Interviewer: An arginine sits in a helix of our target, a DUF2087 domain-containing protein from Bacilli, with a second arginine and a tyrosine right behind it.

The target sequence is: MDKIVERFMKDDKIQTIPRKEKDKIALLQYLCREFEIGHAYSEKEVNRILKRFYNDFAILRRYLVDYQLLQRDLEGKWYELAQSHHDDETSTVE

The starting minibinder, 94 residues long, is: NLKEKIEKVMLEIIKDFEKNPEKYSKVHEFKNTILYRATREVDGEEYTFSFFYSKDGKKYDIEAYSDDTDKYFRMKLYYDKNGELKIKYFRDAQ

Computed backbone of the complex, before any changes:
């Protein structure tokens, strides 16, 4: 985790999004520290949080949803940190 | 009003993209979508339009953002069963 910050960030700004999937997921998981479990965020709140790390927040937001690190309602009005259990998920993979 | 003008521009961009996709910059490729970007002036303000085009060709997720005024709009489009492009929603994400 700390090595991902050292490699891809400077002064709390993402310099480049990792090309390797494992590094990308690790960076995105690091960003998830900014979100509280069980707290619903508006889309503008998510954008504001992500923009602190990367000007192109839309890319980050898309990856967080695609990798199921954030989940959102059907209209994308509300977001929350995805909760994982040790059991299998029953929700749609995408 | 501004919201109506943004809606019109979003729809015009998508229609132009479908006819002339080479005019639009491919910003990033995700697993199931491609992010494109266009810049247009609306009411004397520069807006960045980011649209996520699904690789199955059936939907668009579009946002418009003005960095100068922090104004933000979202639209989702889909093709209905008759092949007609419809707005699922369009909103000002204040």
């Amino acid at each position: 985790m700390d090595k991902i910050v050292e490699r891809f960030m400077k002064d709390d700004k993402i310099q480049t999004i990792p090309r390797k999937e494992k590094d990308k997921i690790a960076l995105l998981q690091y960003l998830c520290r900014e979100f509280e479990i069980g707290h619903a965020y508006s889309e503008k709140e998510v954008n504001r949080i992500l923009k602190r790390f990367y000007n192109d927040f839309a890319i980050l937001r898309r990856y967080l949803v695609d990798y199921q690190l954030l989940q959102r309602d059907l209209e994308g009005k509300w977001y929350e940190l995805a909760q994982s259990h040790h059991d299998d998920e029953t929700s749609t993979v995408e | 009003n501004l919201k109506e003008k943004i809606e019109k521009v979003m729809l015009e961009i998508i229609k132009d993209f479908e006819k002339n996709p080479e005019k639009y910059s491919k910003v990033h490729e995700f697993k199931n979508t491609i992010l494109y970007r266009a810049t247009r002036e609306v009411d004397g303000e520069e807006y960045t339009f980011s649209f996520f085009y699904s690789k199955d060709g059936k939907k668009y997720d579009i946002e418009a953002y003005s960095d100068d005024t922090d104004k933000y709009f979202r639209m989702k489009l889909y093709y209905d069963k008759n092949g007609e492009l419809k707005i699922k929603y369009f909103r000002d994400a204040q």

What kind of evidence do we have?

Designer: Every structure and binding outcome here is a computed prediction, with nothing measured in an assay. Each variant edits the binder that is the running best and is compared with it.

Interviewer: Is Phe30Gly/Ala93Tyr likely to harm binding?

Designer: Phe30 is in a binder loop and Ala93 in strand 6, but the starting design has no reliable pose, so their partners are unknown. Yes, the pair is likely harmful. The variant cannot be placed reliably either, so contacts offer no explanation.

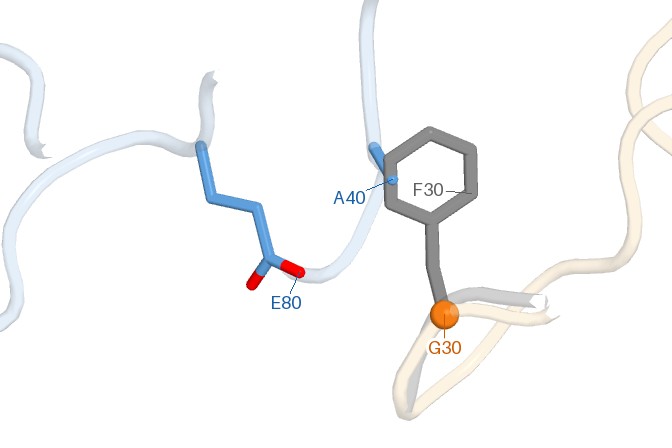
Phe30Gly near target Ala40 and Glu80, with the old binder laid onto the new pose, the old side chain gray, the new one orange and target residues blue. Here and below, any dashes link polar atoms that lie close in one sampled model; the text counts only contacts that most of the models share.

Interviewer: Is His28Glu/Lys88Ala an improvement over the start?

Designer: These sit in strands 1 and 6, again without known partners. Yes, it is a predicted improvement and becomes the running best. A credible pose appears, with Glu28 lying against target Ile59 and Tyr63 and hydrogen-bonding to that tyrosine. Ala88 makes no lasting contact. Glu28 is the visible contributor, but removing the lysine could matter too.

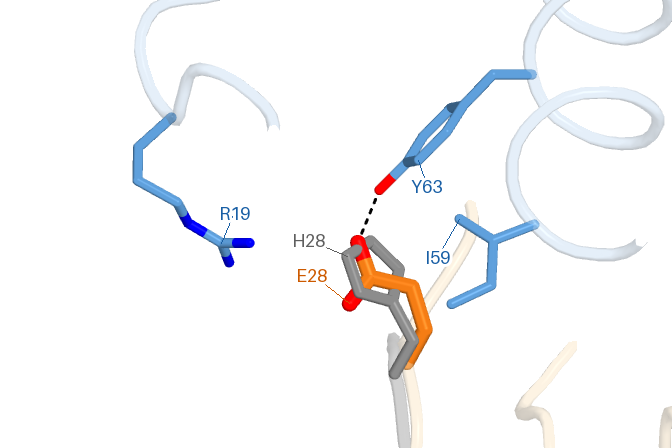
His28Glu with target Arg19, Ile59 and Tyr63.

Interviewer: How does Arg74Ser look for binding?

Designer: Arg74, in strand 5, forms a salt bridge with target Glu43 but sits close to target Arg61 and Arg72. The edit looks promising: predicted binding improves, and it is kept. Ser74 only grazes Glu43, while binder Asp70 gains a salt bridge with target Arg48. Relief from repulsion among the arginines probably outweighs the lost pairing.

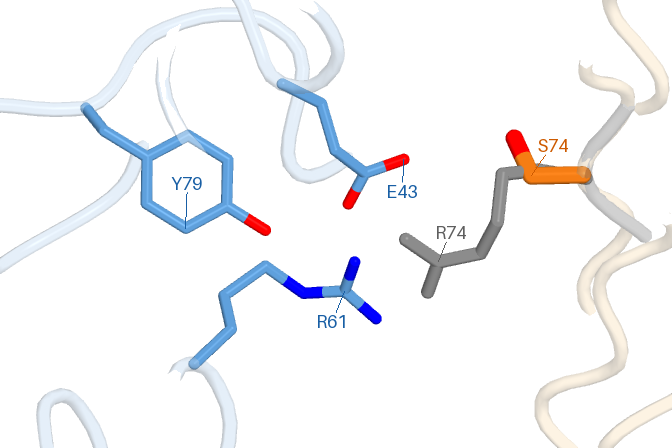
Arg74Ser with target Glu43, Arg61 and Tyr79.

Interviewer: Is Asp70Phe going to bind the target worse?

Designer: Asp70, in strand 5, pairs with target Lys44 and Arg48 and has a backbone hydrogen bond to that lysine. Yes, it is expected to bind worse. Phe70 finds no stable partner, suggesting that this positive patch is better served by an acid than by a nonpolar ring.

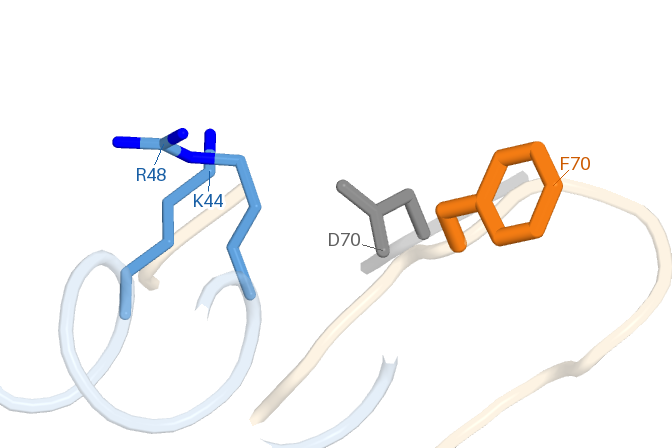
Asp70Phe with target Lys44 and Arg48.

Interviewer: Is Glu63Asp likely to be harmful?

Designer: Glu63 reaches from strand 4 to form a salt bridge with target Arg61. Yes, likely very harmful. Asp63 keeps that bridge but lies near the negative Glu43 of the target. With one less methylene, it may be unable to meet the arginine without also approaching the acid.

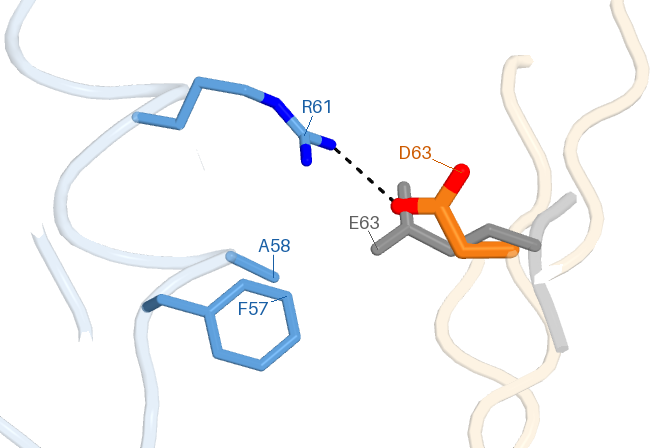
Glu63Asp with target Phe57, Ala58 and Arg61.

Interviewer: Does Asp61Glu improve on the running best?

Designer: Binder Asp61, also in strand 4, just brushes target Arg62. Yes, modelled binding improves, and the edit carries forward. Glu61 forms salt bridges with target Arg62 and Arg72, presumably because the extra length brings the same charge within reach.

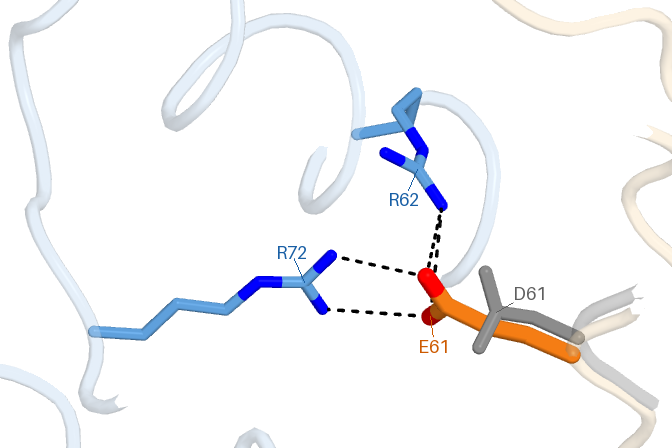
Asp61Glu with target Arg62 and Arg72.

Interviewer: What is the outlook for Phe30Tyr/Arg37Phe?

Designer: Phe30 now rests against target Ile59, Arg62 and Tyr63, and Arg37, in strand 2, pairs with target Asp56. The outlook is very poor: predicted binding deteriorates sharply, and no dependable pose remains. The added hydroxyl may fit badly, and phenylalanine cannot form the salt bridge, but the two effects cannot be separated.

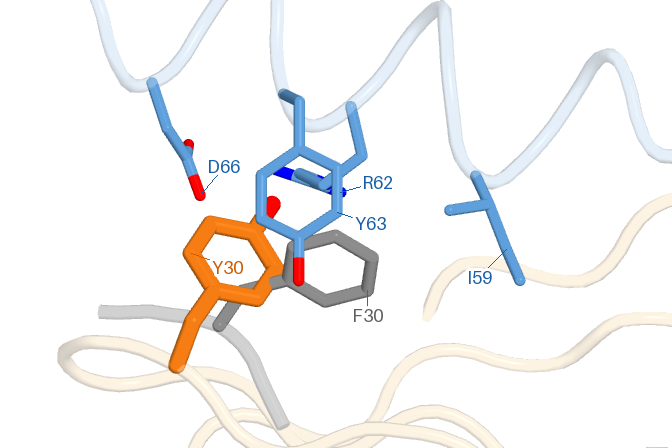
Phe30Tyr, laid onto the earlier design's pose, with target Ile59, Arg62, Tyr63 and Asp66.

Interviewer: Will Thr39Val bind worse?

Designer: Thr39, in strand 2, has no persistent contact with the target. No, it is predicted to bind about equally. Valine is similar in size and makes no lasting contact either, which probably explains the indifference. The threonine stays.

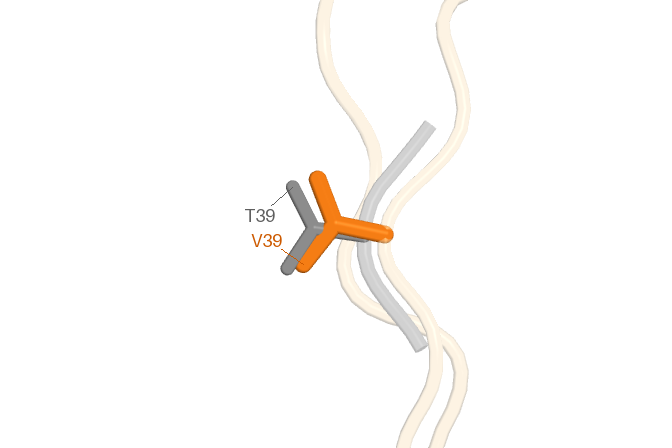
Thr39Val, with no target residue near enough to draw.

Interviewer: Is Ser74Ala/Lys76Gly likely to hurt?

Designer: Both are in strand 5, where Ser74 lightly touches target Glu43 and Lys76 skims target Leu74. No, the pair is likely beneficial, and both edits are kept. Ala74 still grazes Glu43, and Gly76 has no regular partner. Elsewhere, binder Tyr72 settles against target Lys44, and binder Arg91 gains a salt bridge with Glu43. Binder Glu61 loses its bridge to target Arg62 and comes near the like charge of target Glu94. Smaller side chains may let their neighbors seat better, though neither edit can take the credit alone.

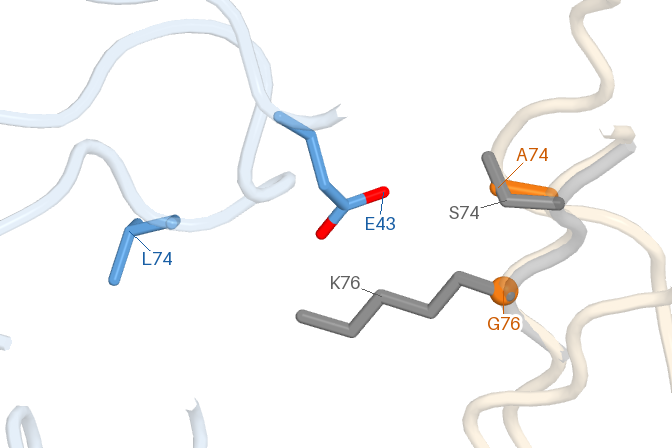
Ser74Ala/Lys76Gly with target Glu43 and Leu74.

Interviewer: Is Tyr65Phe/Tyr89Arg an improvement?

Designer: Tyr65, in strand 4, hydrogen-bonds to target Lys51 and leans on target Phe57. Tyr89, in strand 6, lies against target Glu75 and hydrogen-bonds to its backbone. No, the prediction is a large step backward. Phe65 contacts both partners but loses the hydrogen bond, while Arg89 retains both interactions with Glu75. Binder Glu28 also slips off target Ile59, and binder Phe52 off target Ala58. The missing hydroxyl at 65 is a plausible cause, but so is the new charge at 89.

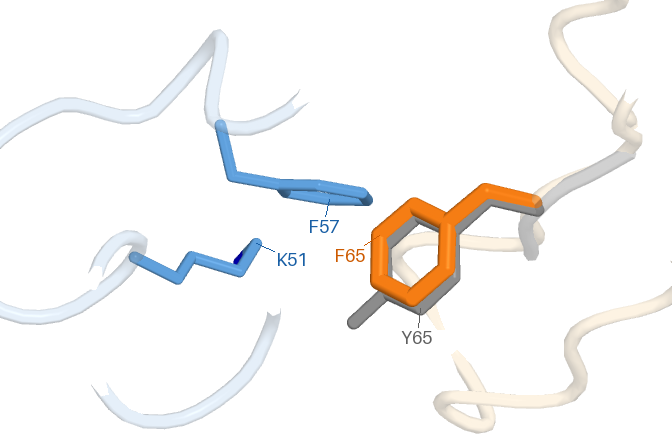
Tyr65Phe with target Lys51 and Phe57.

Interviewer: How does Tyr89Phe look?

Designer: Tyr89 starts with that same packing and hydrogen bond at target Glu75. The edit is unremarkable, with computed binding about unchanged, and is not adopted. Phe89 keeps the packing and gives up the bond, so the hydroxyl here seems dispensable.

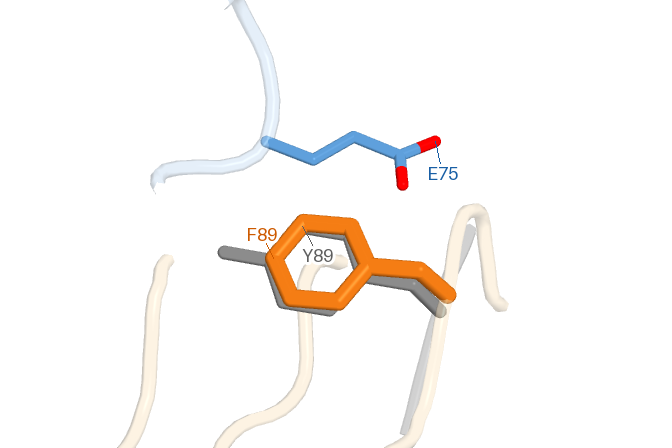
Tyr89Phe with target Glu75.

Interviewer: Is Asp67Ile going to bind worse?

Designer: Asp67 forms a salt bridge from a binder loop to target Lys51. Yes, predicted binding is worse. Ile67 hardly reaches the lysine, and binder Tyr72 leaves target Lys44. Binder Glu61 moves away from target Glu94 and regains target Arg62, but that apparently cannot make up for the losses.

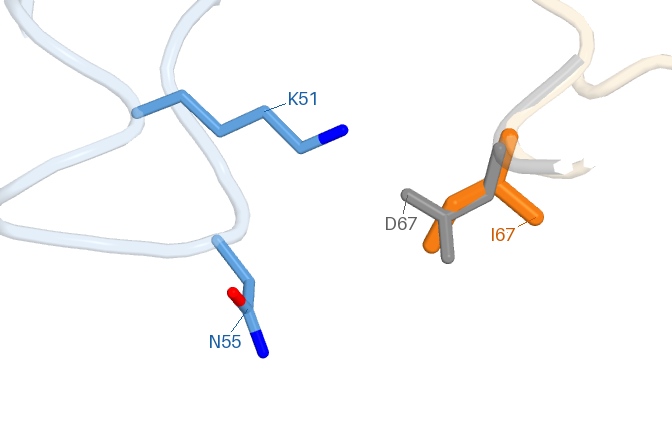
Asp67Ile with target Lys51 and Asn55.

Interviewer: Is Arg91Leu likely to damage binding?

Designer: Arg91, in strand 6, pairs with target Glu43, hydrogen-bonds to the backbone of target Glu75 and Gly76, and rests on target Lys77. Yes, likely harmful. Leu91 holds none of these. Binder Tyr72 loses its packing on target Lys44 and binder Tyr89 its hydrogen bond, although binder Glu61 again recovers target Arg62. This spot seems to need arginine's charge and hydrogen-bond donors, which leucine lacks.

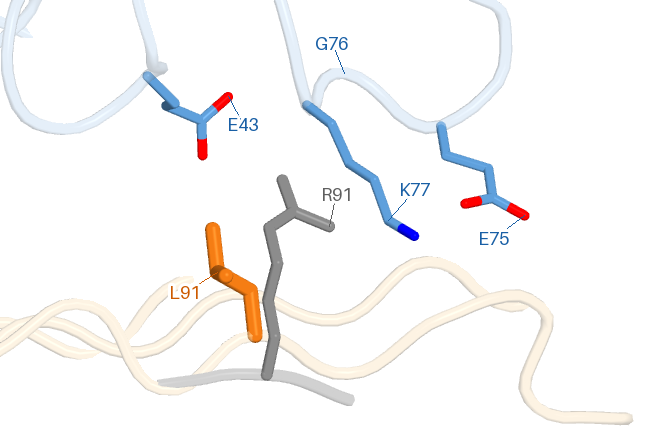
Arg91Leu with target Glu43, Glu75, Gly76 and Lys77.

Interviewer: Does Thr33Val/Glu63Arg beat the running best?

Designer: Thr33, in strand 2, has only glancing contact with target Arg62, and Glu63 has its bridge to target Arg61. No, it is a major predicted setback. Val33 packs against Arg62, and Arg63 pairs with target Glu43 but sits near target Arg61 and Arg72. Repulsion is the likelier cause, echoing the original binder Arg74, although the valine's share is unknown.

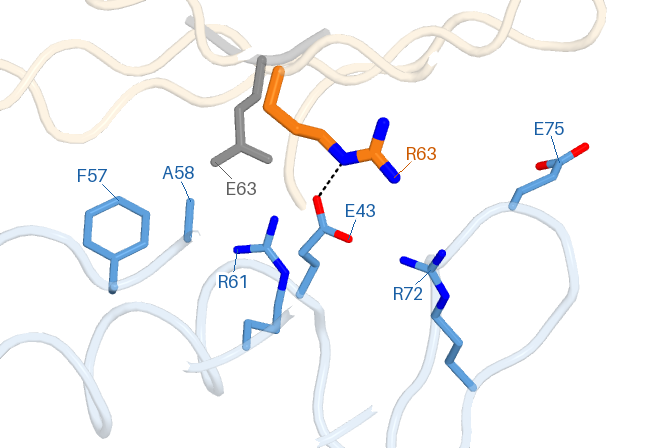
Glu63Arg with target Glu43, Phe57, Ala58, Arg61, Arg72 and Glu75.

Interviewer: How does Glu28Asn/Arg91Ala look for binding?

Designer: Glu28 contacts target Ile59 and Tyr63, while Arg91 engages target Glu43 and the loop from Glu75 to Lys77. It looks very poor, with modelled binding falling steeply. The binder has no trustworthy placement, perhaps because two separate attachments are disturbed together. The cost of Glu28Asn alone remains unknown.

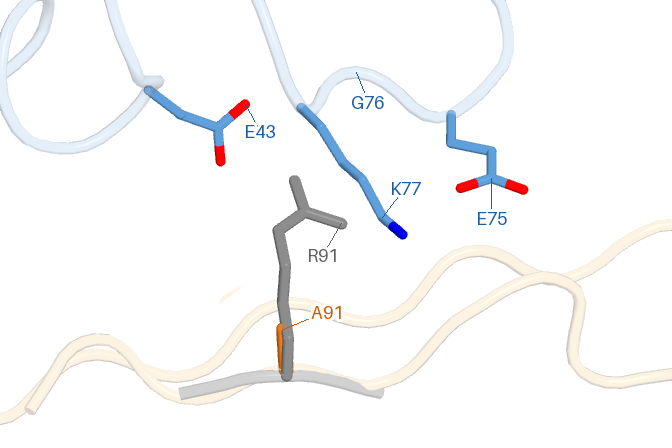
Arg91Ala with target Glu43, Glu75, Gly76 and Lys77.

Interviewer: Will Phe30Val/Tyr89Gln bind the target worse?

Designer: Phe30 covers target Ile59, Arg62 and Tyr63, and Tyr89 sits on target Glu75. Yes, it is expected to bind far worse. Val30 loses Ile59, and Gln89 scarcely meets Glu75. Binder Lys31 and Asn32 pick up target Asp66, but binder Asp70 and Tyr72 lose contacts with target Lys44, and binder Arg91 loses its bond to target Gly76. Removing both rings may shift the whole binder.

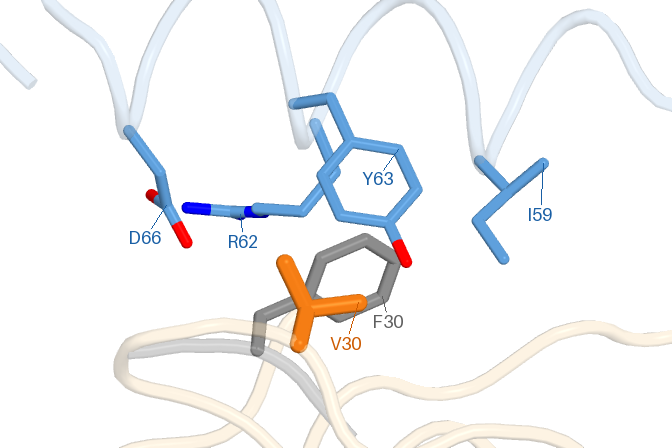
Phe30Val with target Ile59, Arg62, Tyr63 and Asp66.

Interviewer: Is Phe30Glu likely to be harmful?

Designer: It replaces the same ring on target Ile59, Arg62 and Tyr63, with no accompanying edit. Yes, likely severely harmful, and no convincing pose survives. Although an arginine is nearby, this patch appears to want a broad nonpolar surface, and a carboxylate is costly to pull out of water.

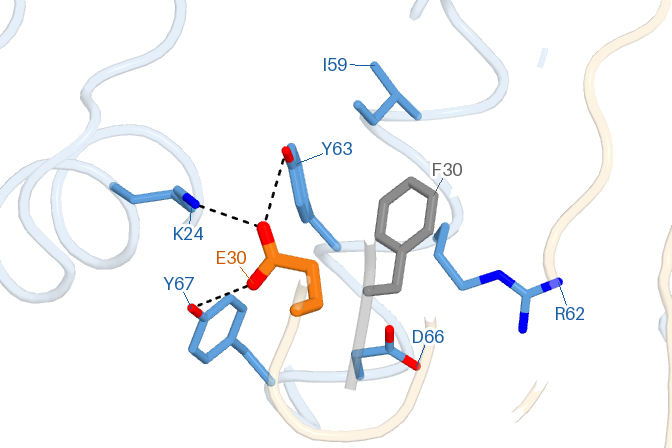
Phe30Glu with target Lys24, Ile59, Arg62, Tyr63, Asp66 and Tyr67.

Interviewer: Is Tyr72Asn/Gln94Asp an improvement over the running best?

Designer: Binder Tyr72, in strand 5, hydrogen-bonds to target Glu43 and Arg61 and lies against target Glu43 and Lys44. Gln94, at the binder's end, brushes that lysine. No, it is a predicted step backward. Asp94 gains packing and a salt bridge with Lys44, but Asn72 only skims target Asn47, and binder Phe52 loses target Ala58. The new bridge probably cannot replace what the tyrosine supplies.

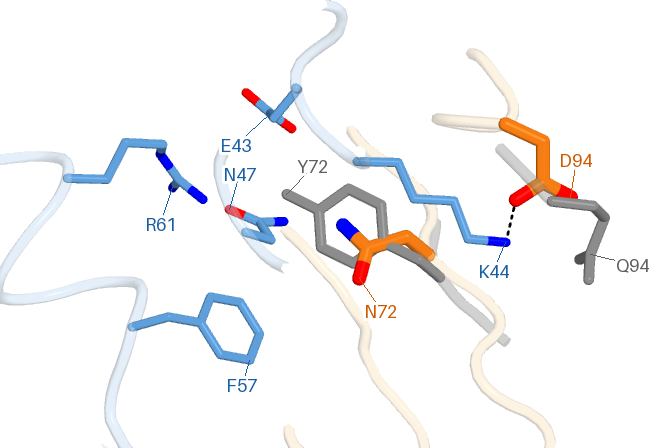
Tyr72Asn/Gln94Asp with target Glu43, Lys44, Asn47, Phe57 and Arg61.

Interviewer: What are the prospects for Glu28Arg/Leu35Trp?

Designer: Glu28 and the strand 2 residue Leu35 both rest on target Ile59, and Glu28 also hydrogen-bonds to target Tyr63. The prospects are very poor: predicted binding deteriorates greatly, leaving the pose uncertain. The charge reversal, crowding by tryptophan, or both could be responsible.

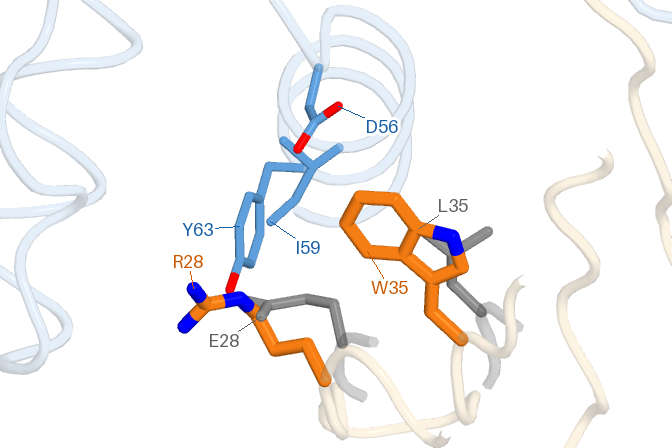
Glu28Arg/Leu35Trp with target Asp56, Ile59 and Tyr63.

Interviewer: Which design comes out best overall?

Designer: The one reached with Ser74Ala/Lys76Gly, which differs from the start by His28Glu/Asp61Glu/Arg74Ala/Lys76Gly/Lys88Ala. It is predicted to bind far better than the start, with a confidently modelled interface.

Its sequence is: NLKEKIEKVMLEIIKDFEKNPEKYSKVEEFKNTILYRATREVDGEEYTFSFFYSKDGKKYEIEAYSDDTDKYFAMGLYYDKNGELKIAYFRDAQ

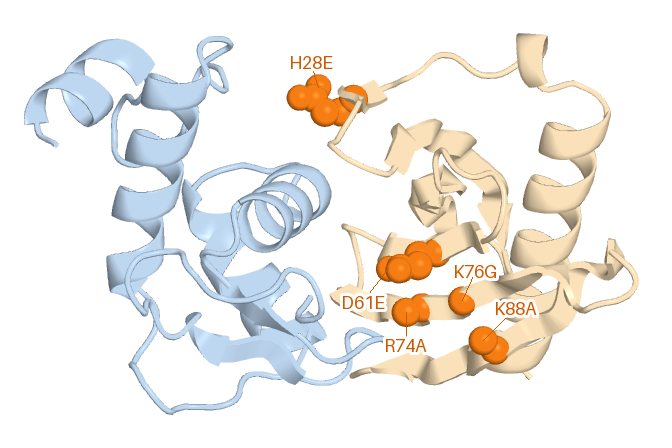
The whole final complex, with the target pale blue, the binder pale orange and side chains that differ from the start as orange spheres.

Interviewer: So what does this target want from a binder?

Designer: The predictions favor a nonpolar contact combined with carefully placed charges. Binder Phe30 covers target Ile59, Arg62 and Tyr63, supported by binder Glu28, Leu35 and Phe52, though none of those three is changed in isolation.

They favor acids facing the target's basic residues: the longer glutamate at binder positions 61 and 63, for target Arg72 and Arg61 respectively, and aspartate at 67 and 70, for target Lys51 and Arg48. Arginine suits binder position 91, where it reaches both target Glu43 and the loop backbone. Binder Arg37 opposite target Asp56, and the hydrogen-bonding binder tyrosines at 65 and 72, also look worth keeping, on the evidence of paired edits. Either tyrosine or phenylalanine serves at 89, and small residues are favored at 74 and, jointly with it, 76.

The predictions argue against placing positive charge near target Arg61 and Arg72, shortening binder Glu63, putting an acid at position 30, or trading the binder's salt-bridging residues for hydrophobic ones.